Interviewer: The target is the TIR domain of human interleukin-1 receptor-like 2: KLYDAYVLYPKPHKESQRHAVDALVLNILPEVLERQCGYKLFIFGRDEFPGQAVANVIDENVKLCRRLIVIVVPESLGFGLLKNLSEEQIAVYSALIQDGMKVILIELEKIEDYTVMPESIQYIKQKHGAIRWHGDFTEQSQCMKTKFWKTVRYHM

The starting design is a 67-residue minibinder: HRRHKFRHLSRRARRRLIRRLERQILETSQKADKLIKRGPSRRDHREARKLVNILIRLVADLEDAVQ

Here is the predicted structure of the unmutated complex.
Amino acid sequence: KLYDAYVLYPKPHKESQRHAVDALVLNILPEVLERQCGYKLFIFGRDEFPGQAVANVIDENVKLCRRLIVIVVPESLGFGLLKNLSEEQIAVYSALIQDGMKVILIELEKIEDYTVMPESIQYIKQKHGAIRWHGDFTEQSQCMKTKFWKTVRYHM
Amino acid sequence: HRRHKFRHLSRRARRRLIRRLERQILETSQKADKLIKRGPSRRDHREARKLVNILIRLVADLEDAVQ
Repeated sequence: KLYDAYVLYPKPHKESQRHAVDALVLNILPEVLERQCGYKLFIFGRDEFPGQAVANVIDENVKLCRRLIVIVVPESLGFGLLKNLSEEQIAVYSALIQDGMKVILIELEKIEDYTVMPESIQYIKQKHGAIRWHGDFTEQSQCMKTKFWKTVRYHM
Repeated sequence: HRRHKFRHLSRRARRRLIRRLERQILETSQKADKLIKRGPSRRDHREARKLVNILIRLVADLEDAVQ
């Protein structure tokens, strides 16, 4: 496989959640998983070629990955993840129909009630479980030997 | 190199197309959900892949229609 993981992440409306997601996905994941661990990640917004329909980009690139990493945040007023089920659904279904594909679900905040999440996310939680992010943006949280990163690496 | 497949539609025709695509996306997704949740068989995976391919086309059309 060309990549070790496809990173599926939301674009929340709440500014603090968006900052946390962007920091984890665009800064911390590359630092820990790529630079320190040597994995290769596909991150939409960083790695795609422009000019293609997003649905095709997602399917084509998930096929090139060994894992799917799914980042989630809680829905504060019923709007936690993208209401556009199409892009998320394509990534999840493209991953789940591949033999040997494993999904790594990362919760940036505690999610009290998964029934308000998209069905695809509920399925992933039930089937694969979730890993809770407790870190911040300090150097300590970016060490590949922390409990969180050891858990992520185990599933990689 | 995106294709502007629906740029010449009237406002009414565009809205009608969008609603149809949204309905078809929902229906296709529900079928895929059932197959994937049922568990992996060779036949179910082939059928699920066909549904995903349909979903990809429908979503691409929806993206073009909402521009």

Where do they meet?

Designer: The binder's two helices lie against a mostly helical site. There the target offers nonpolar and aromatic side chains, including Ile90, Tyr93, Leu96, Ile97 and Tyr123, along with charged Asp59, Lys63 and Glu119. All structures and binding changes here are computed predictions, not measurements.

Interviewer: What does R49F do?

Designer: Binder Arg49, on helix 2, forms a salt bridge with target Asp59, touches Ile97 and lies near the positive Lys63. With phenylalanine, computed binding goes down sharply. The ring still meets Ile97 but cannot pair with Asp59, which probably explains the loss.

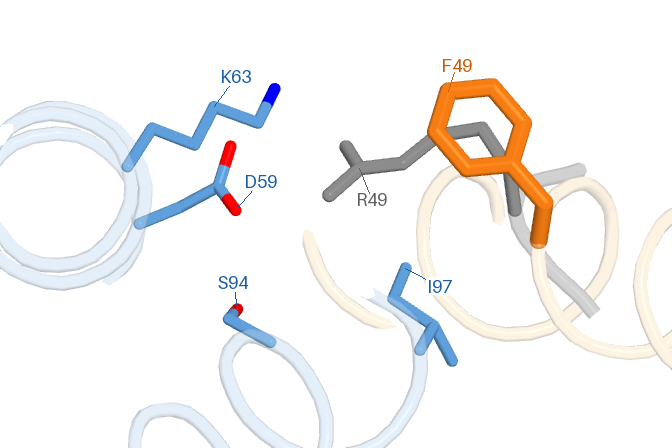
R49F, with the old side chain gray, the new one orange, and target Asp59, Lys63, Ser94 and Ile97 blue. Dashes in these pictures mark polar contacts in a single prediction; the text follows the consensus of the predictions, so the two can differ.

Interviewer: And A13G, in helix 1?

Designer: Binder Ala13 has no lasting contact with the target. Predicted affinity rises slightly, and this variant becomes the current lead. Glycine has no lasting contact either, so the interface doesn't explain the gain.

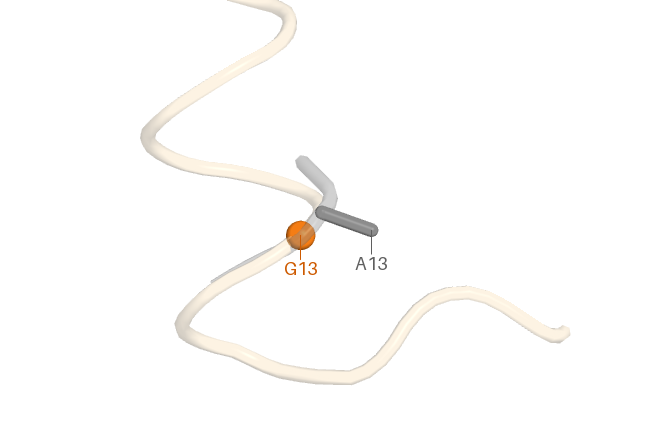
A13G, with no target residue near enough to draw.

Interviewer: How about swapping isomers with I56L?

Designer: Binder Ile56, on helix 2, rests against target Ala55, Asn56, Asp59 and Ile90. The change is predicted to destabilize the complex greatly. Leucine loses Asn56, and binder Val59 loses target Ile90, though new contacts appear elsewhere. Both isomers are hydrophobic, so shape is the likely cause: isoleucine branches closer to the backbone and seems to fit this patch better.

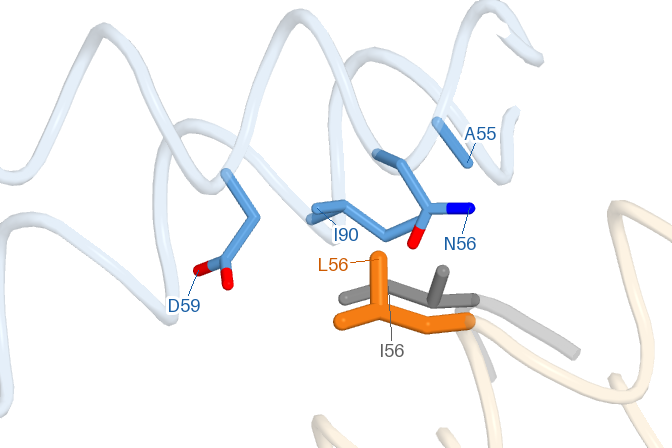
I56L beside target Ala55, Asn56, Asp59 and Ile90.

Interviewer: What happens with E63M?

Designer: Binder Glu63, late in helix 2, only grazes target Val54 and Lys83. Predicted affinity falls. Methionine finds no steady partner, and binder Ala32, His45 and Val59 lose packing while other contacts form. A negative charge near target Lys83 may help, but such light contact leaves that uncertain.

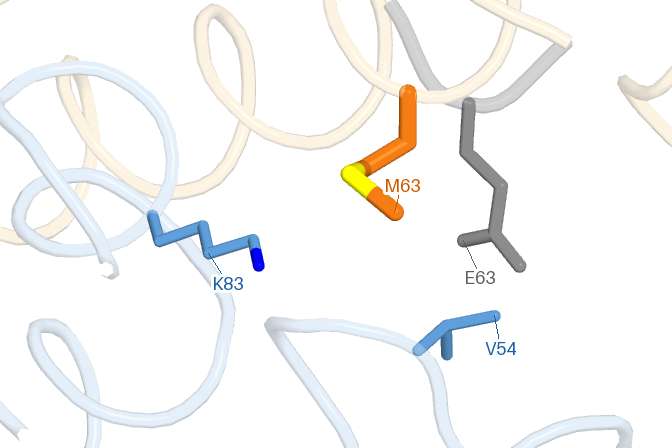
E63M with target Val54 and Lys83.

Interviewer: What about H1N, at the binder's tip?

Designer: His1 sits in a loop and just brushes target Gly51. Computed binding is essentially unchanged, so histidine stays. Asparagine makes no persistent contact, suggesting that the original one matters little.

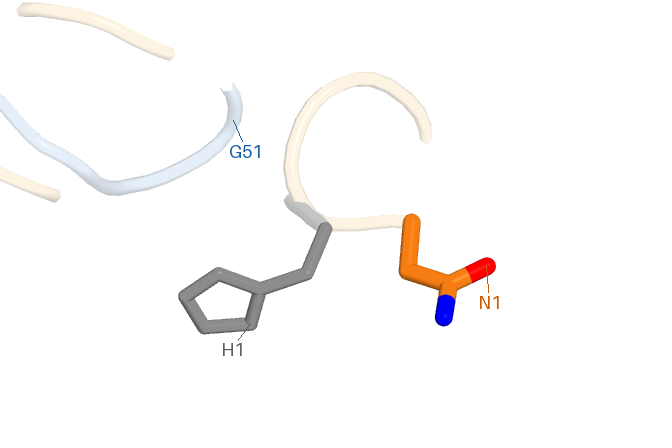
H1N near target Gly51.

Interviewer: How does H45W fare?

Designer: Binder His45, on helix 2, leans on target Ile97. Predicted affinity holds about level, and the change isn't kept. Tryptophan reaches target Leu96 as well as Ile97, but binder Ile36 loses Ile97, so gains and losses may cancel.

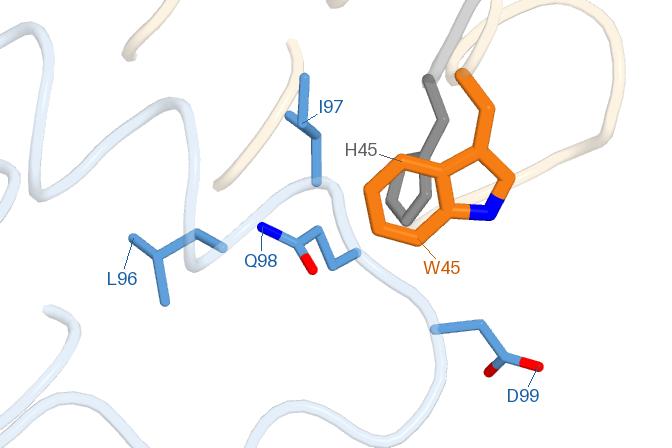
H45W with target Leu96, Ile97, Gln98 and Asp99.

Interviewer: And P40F?

Designer: Pro40, in the loop between the binder's helices, has no steady partner on the target. Computed binding goes up, and P40F joins A13G in the current lead. Phenylalanine lies against target Tyr93, Leu96 and Tyr123, while binder Ser29 and Asp33 gain hydrogen bonds to target Gln89. Covering that hydrophobic patch with a ring probably helps, although removing proline could also let the loop adjust.

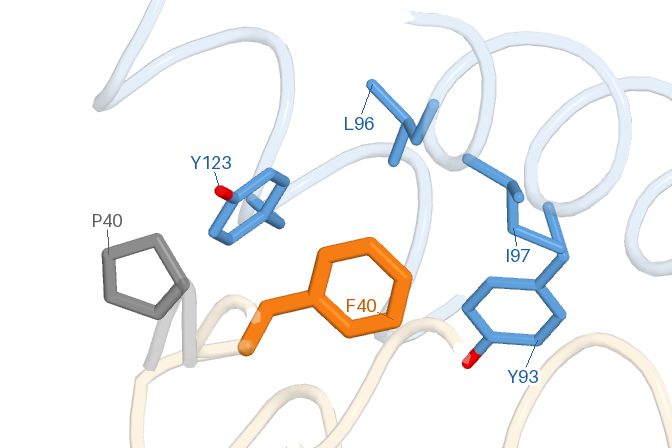
P40F, with the old binder laid onto the new pose, beside target Tyr93, Leu96, Ile97 and Tyr123.

Interviewer: What comes of V52T?

Designer: Binder Val52, on helix 2, touches target Tyr93. The change is predicted neither to stabilize nor to destabilize the complex appreciably, so valine remains. Threonine contacts target Ile90 instead. Its similar size may be why the added hydroxyl is tolerated.

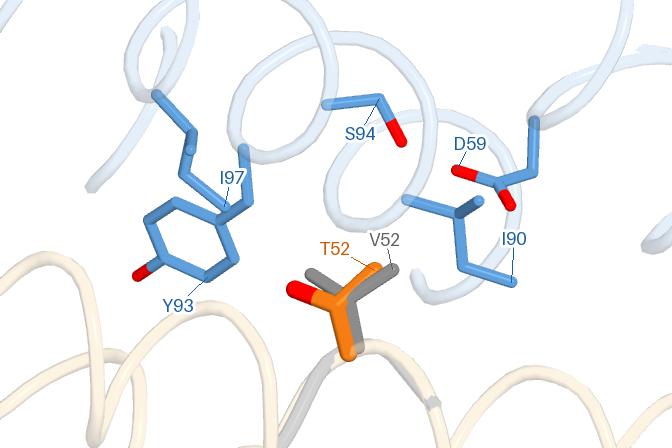
V52T among target Asp59, Ile90, Tyr93, Ser94 and Ile97.

Interviewer: Over on helix 1, what does I25N do?

Designer: Binder Ile25 makes only glancing contact with target Ser86. Predicted affinity hardly moves, and the current lead stands. Asparagine forms a hydrogen bond to Ser86, which may merely replace bonds that both would make with water.

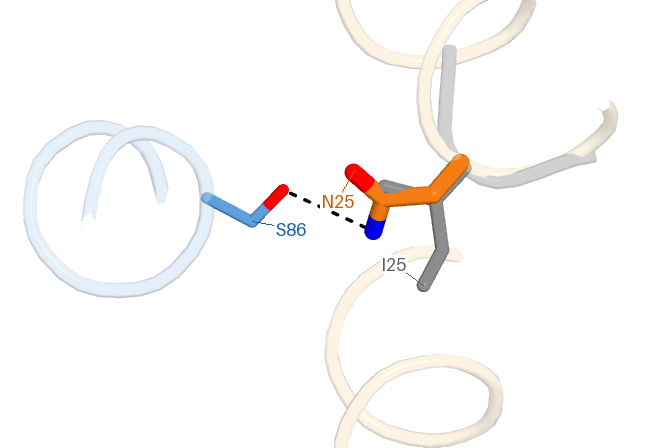
I25N next to target Ser86.

Interviewer: How about H45M?

Designer: In the current lead, binder His45 still rests on target Ile97. Computed binding goes down slightly. Methionine keeps that contact, but the binder shifts: helix 1 gains packing against target Lys83 and Leu85 and loses its hydrogen bonds to Gln89. Since tryptophan is tolerated here in the earlier lead, the shift is a likelier cause than any need for histidine itself.

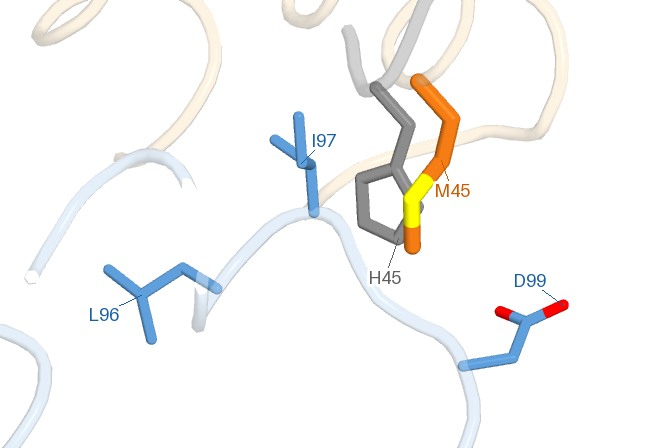
H45M with target Leu96, Ile97 and Asp99.

Interviewer: What if V52R introduces a charge?

Designer: It replaces the binder valine that meets target Tyr93. Computed binding stays about the same, and the change is left out. Arginine lies along target Tyr93, Ser94 and Ile97 and forms a salt bridge with Asp59, near Lys63. Meanwhile binder Arg49 loses its own bridge to Asp59, so one arginine apparently stands in for the other.

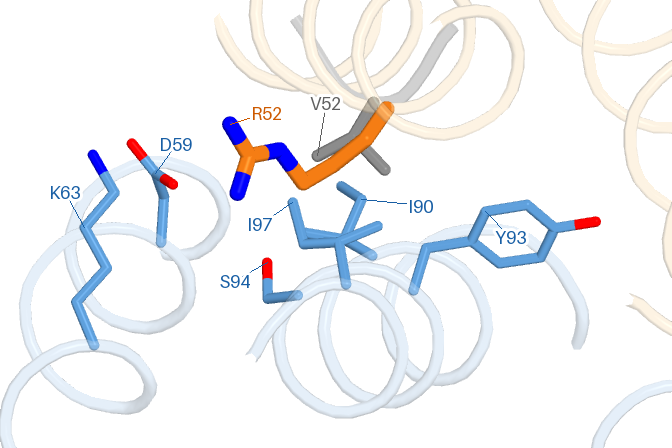
V52R among target Asp59, Lys63, Ile90, Tyr93, Ser94 and Ile97.

Interviewer: What happens with S29M?

Designer: Binder Ser29, on helix 1, has side-chain and backbone hydrogen bonds with target Gln89. The change is predicted to stabilize the complex and enters the current lead. Methionine nestles against target Ser86 and Gln89, with a backbone hydrogen bond to Tyr93. Binder Leu26, Ile36 and Leu55 also gain contact with target Leu82, Ser120 and Tyr93, respectively. This broader packing seems to outweigh the lost polar contacts, which include salt bridges to target Glu119 and Asp99.

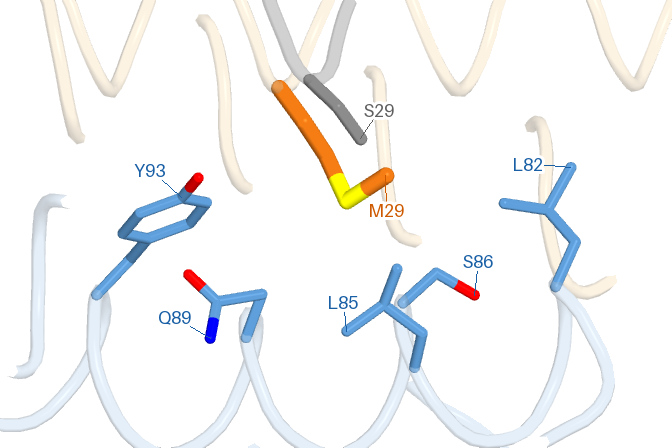
S29M with target Leu82, Leu85, Ser86, Gln89 and Tyr93.

Interviewer: And K37R?

Designer: Binder Lys37, on helix 1, now touches target Glu119 without a salt bridge. There is no real change in predicted affinity, so lysine stays. Arginine does form the bridge, and binder Arg42 pairs with target Asp99 again. Perhaps the cost of drawing these charges away from water offsets their attraction.

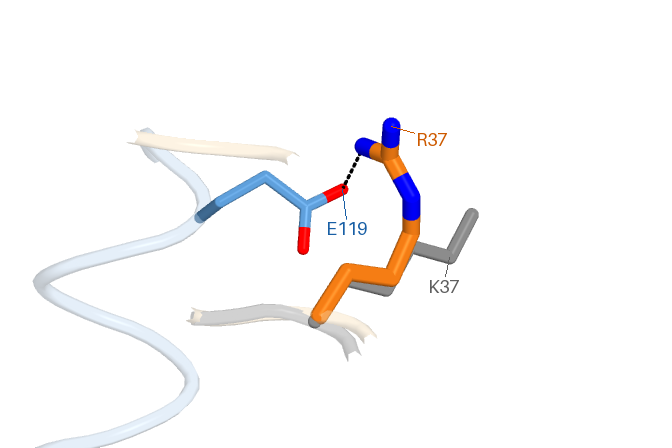
K37R beside target Glu119.

Interviewer: How does V52L fare?

Designer: Binder Val52 still sits against target Tyr93. With leucine, computed binding is about level, and the current lead is retained. Leucine reaches target Ile90, Tyr93, Ser94 and Ile97, while binder His45 loses Ile97. Taken with threonine and arginine, this suggests a tolerant position where extra contact adds little.

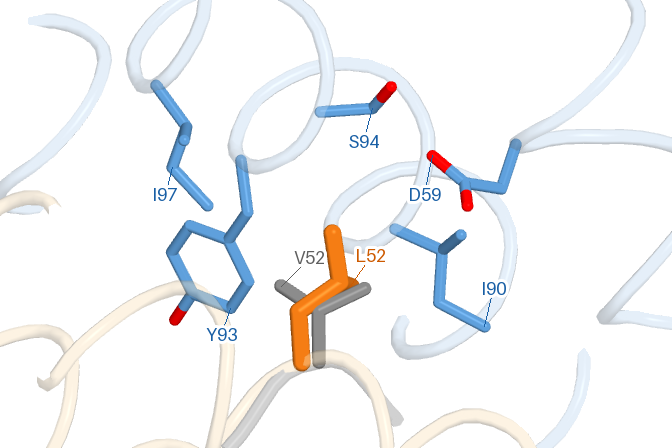
V52L among target Asp59, Ile90, Tyr93, Ser94 and Ile97.

Interviewer: Which design comes out best overall?

Designer: The variant carrying A13G/S29M/P40F. Its predicted affinity is far above that of the starting design, and its interface is modelled with confidence. Its sequence is: HRRHKFRHLSRRGRRRLIRRLERQILETMQKADKLIKRGFSRRDHREARKLVNILIRLVADLEDAVQ

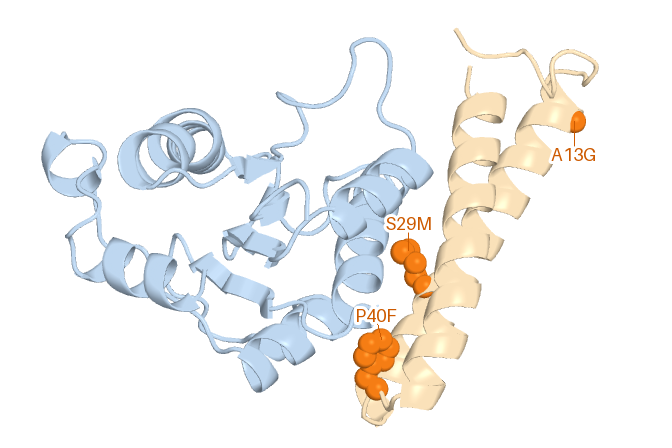
The whole final complex, with the target pale blue, the binder pale orange and the side chains that differ from the start as orange spheres.

Interviewer: So what does this target want from a binder?

Designer: The predictions favor nonpolar packing around target Tyr93, supplied by binder Ala32, Ile36, Val52 and Leu55, although only position 52 among these is varied. They favor extending that surface with an aromatic ring at binder position 40, against target Leu96, Ile97 and Tyr123, and methionine at 29, against target Ser86 and Gln89. They also favor isoleucine at binder position 56, an arginine paired with target Asp59, here from position 49, and glutamate over methionine at 63.

The changes to avoid most are those that leave target Asp59 without its salt bridge or reshape binder Ile56, even to leucine. Methionine at binder position 45 carries a slight predicted cost. Extra contacts at positions 25, 37 and 52 leave computed binding level, so a new contact alone is no assurance of a better design.